# Editing a nanobody against a Vibrio GIY-YIG domain-containing protein

The starting design is a 115-residue nanobody (VHH) that sits against a GIY-YIG domain-containing protein from Vibrio, mainly through CDR2 and CDR3. All structures and binding outcomes here are computed predictions, not measurements.

Target: MVNPTKTLWSVYFVRTRSDKLYCGITTNVERRFEMHCAGTGAKALRGQGPLVLAWYHPAGDNRSIASKIEYQLKQIHKSRKEALICGKLDLNEALPQEYCELINPQS

Starting nanobody: EVQLVESGGGLVQTGDSLRLSCAASGSISDINQMAWFRQAPGKQRELVARVFDLGFINYADFAKVRFTISRDTAKQTVYLQMSSLRPEDTAVYYCAVIQRLRRYWGQGTQVTVSS

Predicted structure:
Amino acid sequence: MVNPTKTLWSVYFVRTRSDKLYCGITTNVERRFEMHCAGTGAKALRGQGPLVLAWYHPAGDNRSIASKIEYQLKQIHKSRKEALICGKLDLNEALPQEYCELINPQS
Amino acid sequence: EVQLVESGGGLVQTGDSLRLSCAASGSISDINQMAWFRQAPGKQRELVARVFDLGFINYADFAKVRFTISRDTAKQTVYLQMSSLRPEDTAVYYCAVIQRLRRYWGQGTQVTVSS
């Protein structure tokens, strides 16, 4: 087991040349985005460059929480994904309340 | 909490340049992005540019050519260099940060561009 209480996960959107949005999770956004750009990441993004890292956000301290956030964000309409990207919608407004508590661990 | 102090707005003429600054202070850990937004009279607030904690930058289409965002990570200060200003750039410009799950806003600085 990776040390989950010390590992920060992020959820992110990558925009393709054709203006599609890909949603993923990772513990290292920079490395994962570089892999997507190099064609060694997600198959869905291969050949879809130039890619833009459109948005990312902390998504909890373990993979289970991050996966739930990813699932929720994949389900929302593209217009709400665009609202997150352009700042008209914050993540806490796009998620069920219980998920917001899970990804903002208070001491 | 993070505290945001904006500066650099003012009245300028078409074609002028301005540099906006926003310093983050107080509790500055866990800031994952810093950004500039603007709001013209009667319009919705819109993103101008953002820089993420890893250095990635996004620009709105209207800003890509004429505006440059930059960050001094040691000071946790974000800048917006605006050049070739036009009357349509007239707006209140807001600094924003995302810290943890919350977005925090500055009070805004007025930029007015006259003919």

Numbering is sequential along each chain, with no antibody scheme. In CDR2, Phe52, Asp53 and Leu54 gather around target Tyr56, which lies on a strand. Binder Phe56 and Asn58 reach target Leu53, and binder Arg50 hydrogen-bonds to the backbone of target Ile85. In CDR3, Arg100 and Leu101 meet target His57 and Asn104, while Arg103 forms a salt bridge with target Asp90.

## Variant 1: L101F

Upon L101F, the complex is predicted to form about as readily. This CDR3 leucine touches target His57, Cys100, Ile103 and Asn104. Phenylalanine keeps Ile103 but trades the others for Pro58 and Gly60, and binder Phe56 loses target Phe33. The exchange seems roughly even, and the starting design remains the running best.

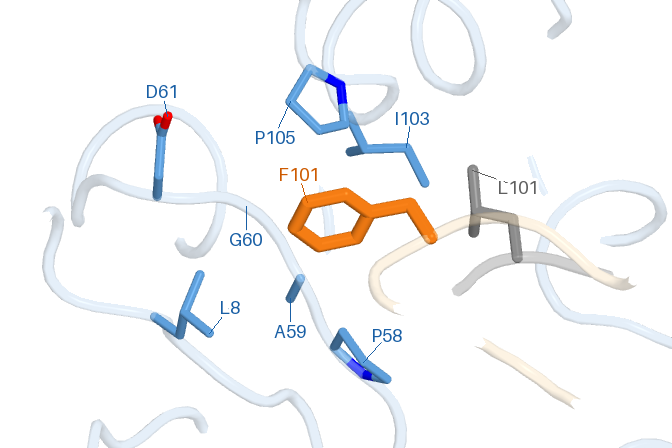
L101F, with the old side chain gray, the new one orange and target residues, including Pro58, Gly60 and Ile103, blue. In every panel, a dashed line is a polar contact in that particular model; some don't hold up in repeat predictions, and the text doesn't count them.

## Variant 2: L101I

Predicted affinity after L101I is essentially unchanged. Isoleucine keeps leucine's partners and also reaches target Leu91 and Asn92. A similarly sized hydrophobic residue apparently does the same job, and the edit is not kept.

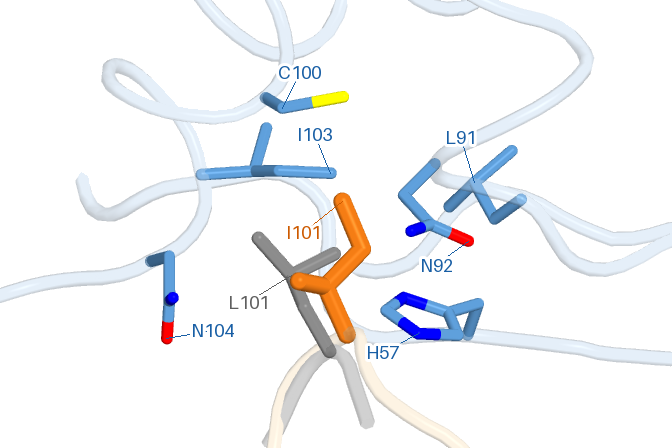
L101I among target His57, Leu91, Asn92, Cys100, Ile103 and Asn104.

## Variant 3: N32F

N32F is favorable for predicted binding. In CDR1, asparagine touches only target Pro58, whereas phenylalanine lies along Tyr56, His57 and Pro58. An aromatic face probably covers these rings better than a small polar amide can. This variant becomes the running best.

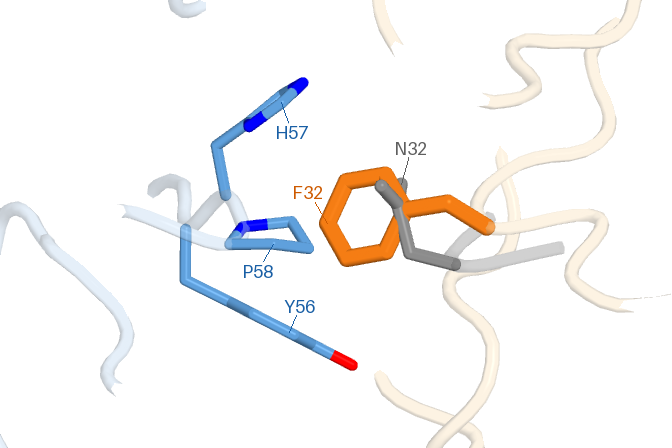
N32F beside target Tyr56, His57 and Pro58.

## Variant 4: L54Y

Once L54Y is introduced, the modelled interaction weakens. This CDR2 leucine rests against target Val29 and Tyr56, and its backbone hydrogen-bonds to the latter. Tyrosine still touches Tyr56 but loses Val29 and the bond, while binder Phe52 loses target Trp55. The ring may be too bulky for the loop to settle, so leucine stays.

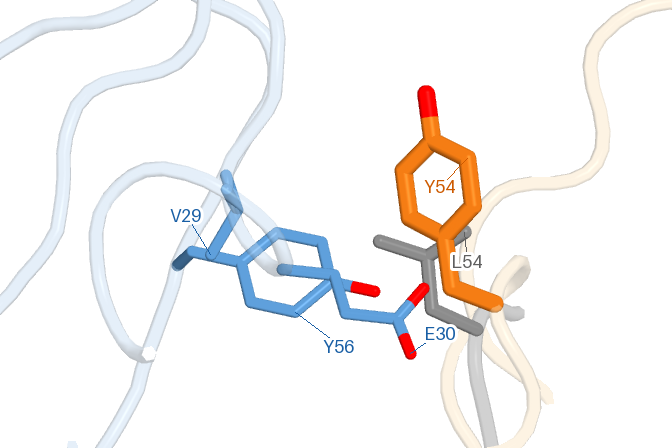
L54Y near target Val29, Glu30 and Tyr56.

## Variant 5: F52A

Where F52A is made, predicted affinity falls sharply. This CDR2 phenylalanine spans target Trp55 and Tyr56, but alanine reaches only Tyr56. Binder Leu54 also loses its backbone hydrogen bond, suggesting that the ring helps position the loop. A new contact between binder Phe56 and target Tyr56 does not compensate, and the edit is dropped.

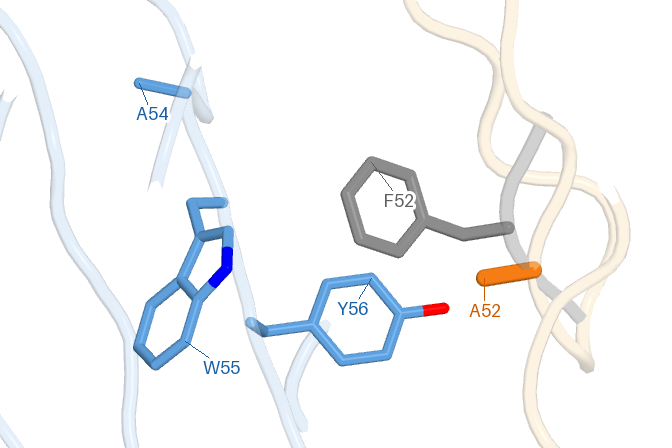
F52A alongside target Ala54, Trp55 and Tyr56.

## Variant 6: R100Y

Upon R100Y, the modelled complex forms about as readily. In the running best, the backbone of this CDR3 arginine hydrogen-bonds to target Asn104. With tyrosine, the backbone bonds to target His57 instead, and the residue touches Pro105. The new contacts may simply balance the old, and arginine is retained.

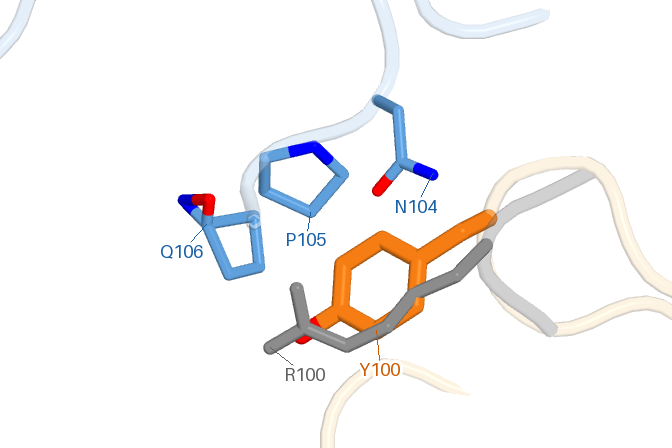
R100Y with target Asn104, Pro105 and Gln106.

## Variant 7: F56I

F56I is strongly favorable for predicted binding. In CDR2, phenylalanine touches target Phe33 and Leu53, while isoleucine lies along the strand at Leu53, Ala54 and Tyr56. The nanobody shifts: its Asn58 gains a hydrogen bond to the backbone of target Ala54, its Leu54 reaches target Glu30, and framework Leu47 replaces Phe37 against target Gly87.

The smaller, branched side chain plausibly lets CDR2 fit the strand better, though the gain cannot be assigned to any one contact. N32F/F56I becomes the running best.

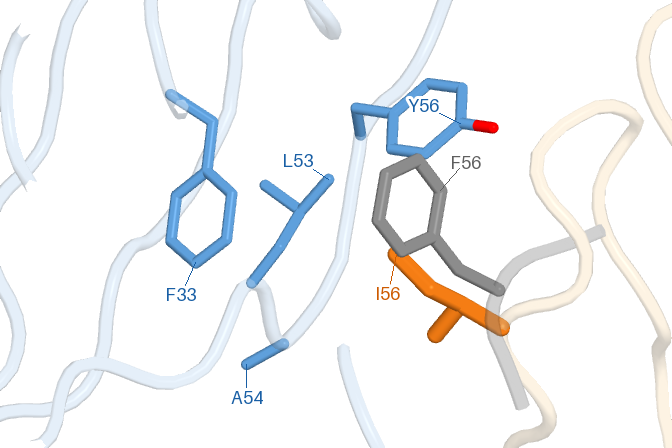
F56I among target Phe33, Leu53, Ala54 and Tyr56.

## Variant 8: F52W

Once F52W is introduced, the predicted interaction weakens greatly. Tryptophan touches target Trp55 and Tyr56 just as phenylalanine does, but binder Asn58 loses its bond to target Ala54 and its contact with Ile85. The larger ring may be accommodated at the expense of the rest of CDR2. It is not kept.

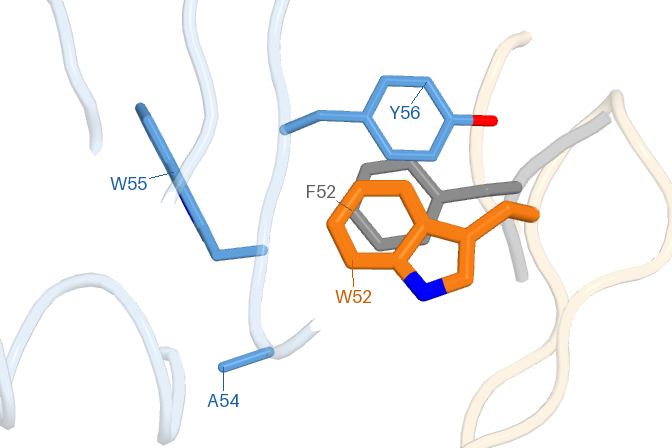
F52W beside target Ala54, Trp55 and Tyr56.

## Variant 9: L54I

Where L54I is made, computed affinity drops steeply. Isoleucine keeps leucine's contacts with target Val29, Glu30 and Tyr56, but not the backbone hydrogen bond. The binder moves, separating its Phe32 from target Tyr56 and breaking the bond from its Arg50 to target Leu84. Branching closer to the backbone may disturb the loop's fit, so leucine stays.

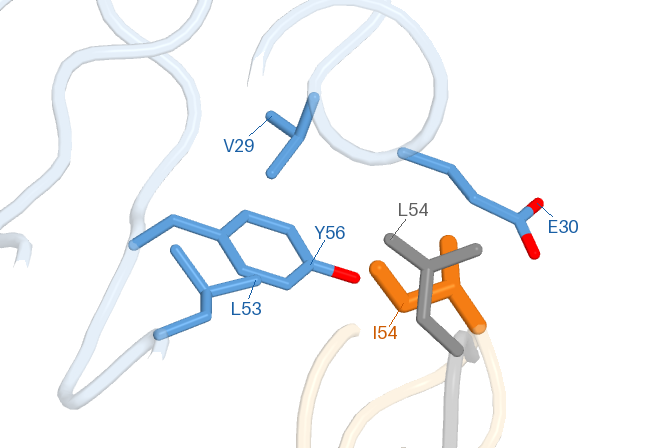
L54I with target Val29, Glu30, Leu53 and Tyr56.

## Variant 10: R100L

Upon R100L, the complex is expected to form far less readily. In the current running best, arginine hydrogen-bonds to the backbone of target Lys6. Leucine's side chain cannot do so and only grazes target Pro58. The salt bridge from binder Asp61 to target Lys88 also disappears. Losing a polar anchor may loosen the wider interface, and the edit is dropped.

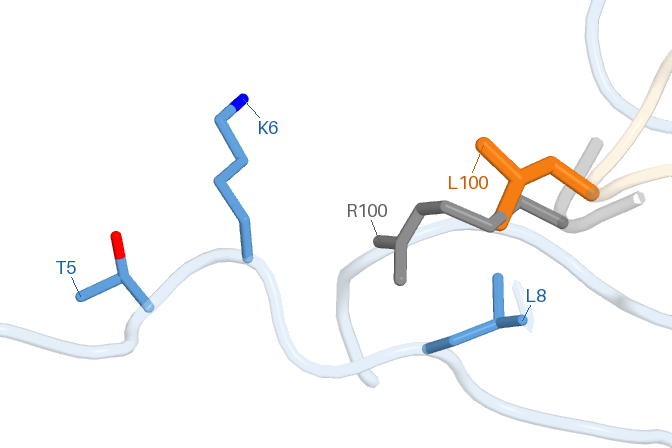
R100L near target Thr5, Lys6 and Leu8.

## Variant 11: Y59R

Predicted affinity after Y59R is about the same. Both residues merely brush target Cys86 from this CDR2 position, which probably lies too far toward the rim to matter much. The running best is unchanged.

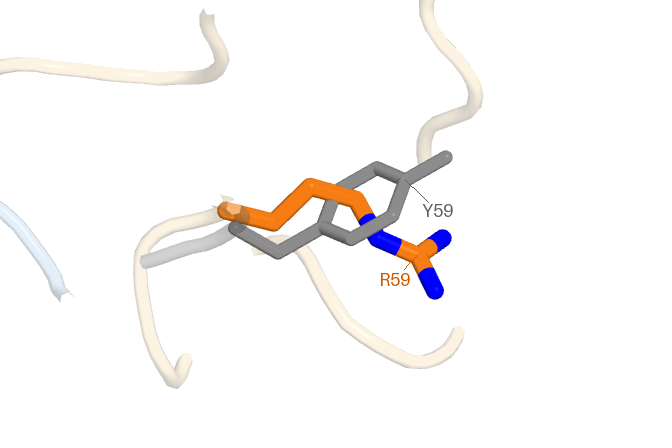
Y59R, with no target residue close enough to be drawn.

## Variant 12: F52Y

F52Y is strongly unfavorable for modelled binding. Tyrosine keeps target Tyr56 but loses Trp55. Binder Asn58 also lets go of target Ala54 and Ile85, and binder Ile98 leaves target Pro58. Even an added hydroxyl seems hard to accommodate here, whether through size or polarity, so phenylalanine stays.

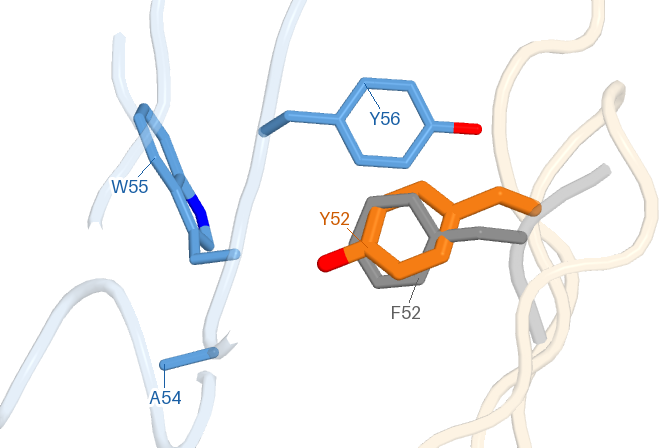
F52Y alongside target Ala54, Trp55 and Tyr56.

## Variant 13: L101A

Once L101A is introduced, the computed interaction weakens markedly. In the running best, leucine now lies against target Leu8, Pro58 and Gly60, whereas alanine reaches only Pro58. The binder shifts, and its Asp61 loses the salt bridge to target Lys88. Since phenylalanine and isoleucine are tolerated in the starting design, hydrophobic bulk seems to matter more than exact shape. Leucine is retained.

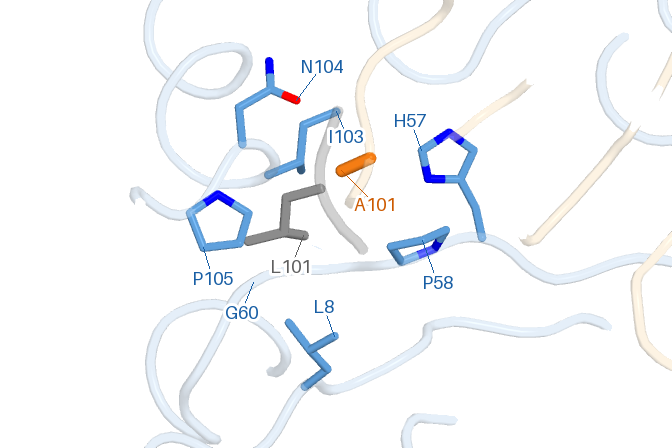
L101A among target residues including Leu8, Pro58 and Gly60.

## Variant 14: N58D

Where N58D is made, predicted affinity falls a long way. This CDR2 asparagine hydrogen-bonds to the backbone of target Ala54 and rests against Ile85. Aspartate loses the bond and hardly reaches Ile85, while binder Phe52 loses target Trp55. A likely reason is that the carboxylate cannot donate a hydrogen bond to a backbone carbonyl as the amide can. The edit is dropped.

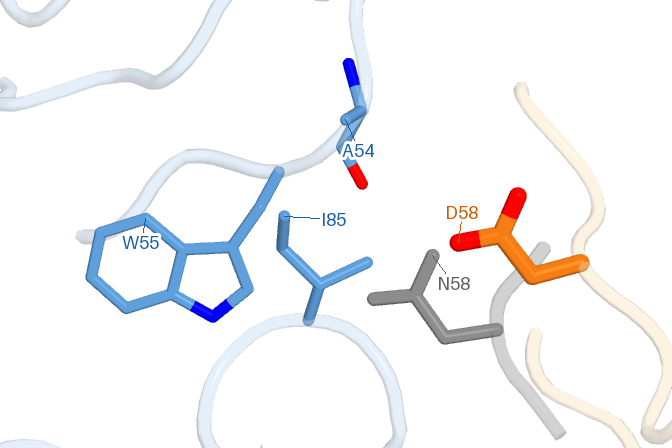
N58D near target Ala54, Trp55 and Ile85.

## Variant 15: L54E

Upon L54E, the complex is predicted to form much less readily. Glutamate keeps the backbone hydrogen bond to target Tyr56 and adds a bond to the backbone of target Glu30. However, it gives up leucine's nonpolar contacts and brings a negative charge close to Glu30, and the binder shifts. Lost packing and repulsion probably outweigh the new bond, so leucine stays.

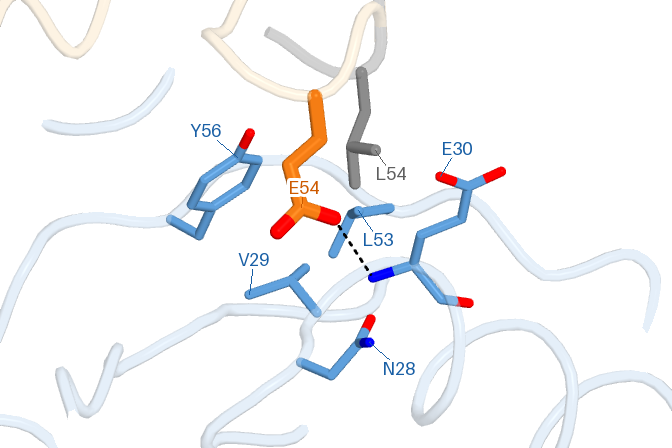
L54E with target residues including Val29, Glu30 and Tyr56.

## Variant 16: F52I

Modelled affinity after F52I is greatly reduced. Isoleucine touches target Tyr56 but not Trp55, and binder Asp53, Leu54 and Asn58 all lose their hydrogen bonds to the target strand. Taken with alanine, tryptophan and tyrosine, this suggests that phenylalanine's particular size and shape seat the loop. The edit is not kept.

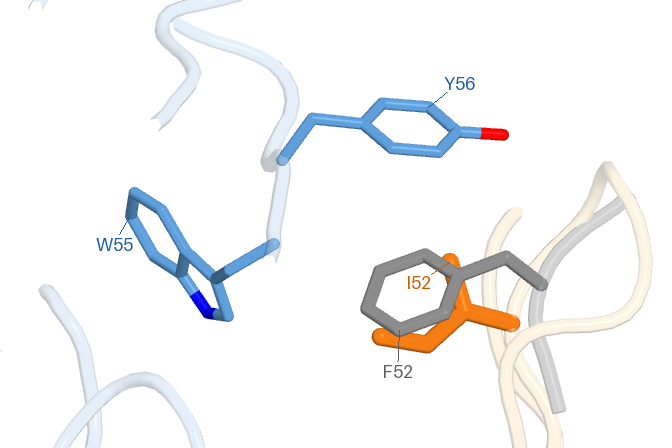
F52I beside target Trp55 and Tyr56.

## Variant 17: R50D

R50D is highly unfavorable for predicted binding. This CDR2 arginine hydrogen-bonds to the backbone of target Leu84 and Ile85, near the end of a helix. Aspartate makes no lasting target contact, and binder Phe52 and Asn58 lose contacts too. Exposed carbonyls at a helix end probably suit a long, positive donor far better than a short acid. Arginine is retained.

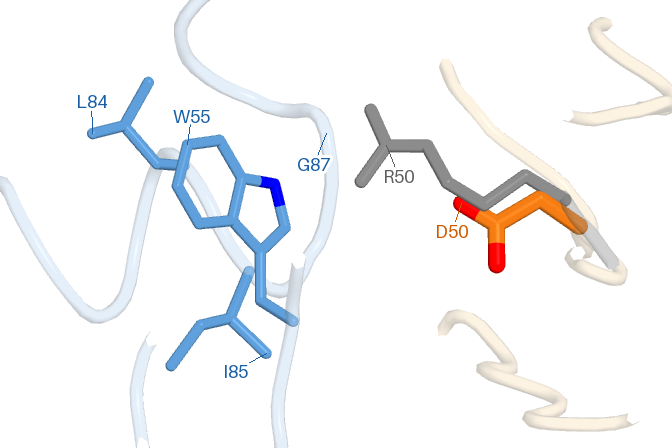
R50D near target Trp55, Leu84, Ile85 and Gly87.

## The final design: N32F/F56I

The best design overall carries N32F/F56I and is predicted to bind far better than the start, with a confidently modelled interface.

Final nanobody: EVQLVESGGGLVQTGDSLRLSCAASGSISDIFQMAWFRQAPGKQRELVARVFDLGIINYADFAKVRFTISRDTAKQTVYLQMSSLRPEDTAVYYCAVIQRLRRYWGQGTQVTVSS

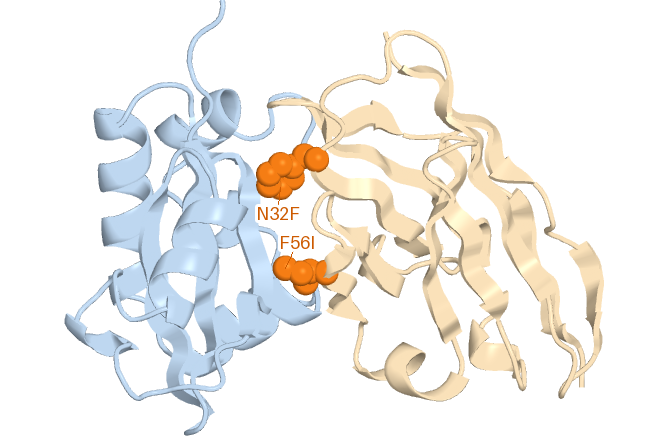
The whole final complex, with the target pale blue, the binder pale orange and the N32F/F56I side chains as orange spheres.

## What this target wants from a binder

The predictions favor close hydrophobic coverage of the target strand from Leu53 to Pro58, centered on Tyr56. On the binder, that means an aromatic ring at 32, a compact branched residue such as isoleucine at 56, phenylalanine at 52 and leucine at 54. At 52 and 54, even conservative replacements lower predicted affinity.

Around that core, the predictions favor hydrogen-bond donors that reach the target backbone: binder Arg50 to Leu84 and Ile85, and binder Asn58 to Ala54. Binder Arg100 does likewise with target Lys6, although tyrosine serves about as well before F56I is introduced. Position 101 appears to need a sizable hydrophobic side chain, while 59 accepts tyrosine or arginine. Binder Asp61 and Arg103 form salt bridges with target Lys88 and Asp90, but no variant tests them directly.

The predictions disfavor acids at binder positions 50, 54 and 58, trimming 52 or 101 to alanine, leucine at 100, and extra bulk at 52 or 54. Near the target strand, they favor a side chain that fits over one that is simply larger.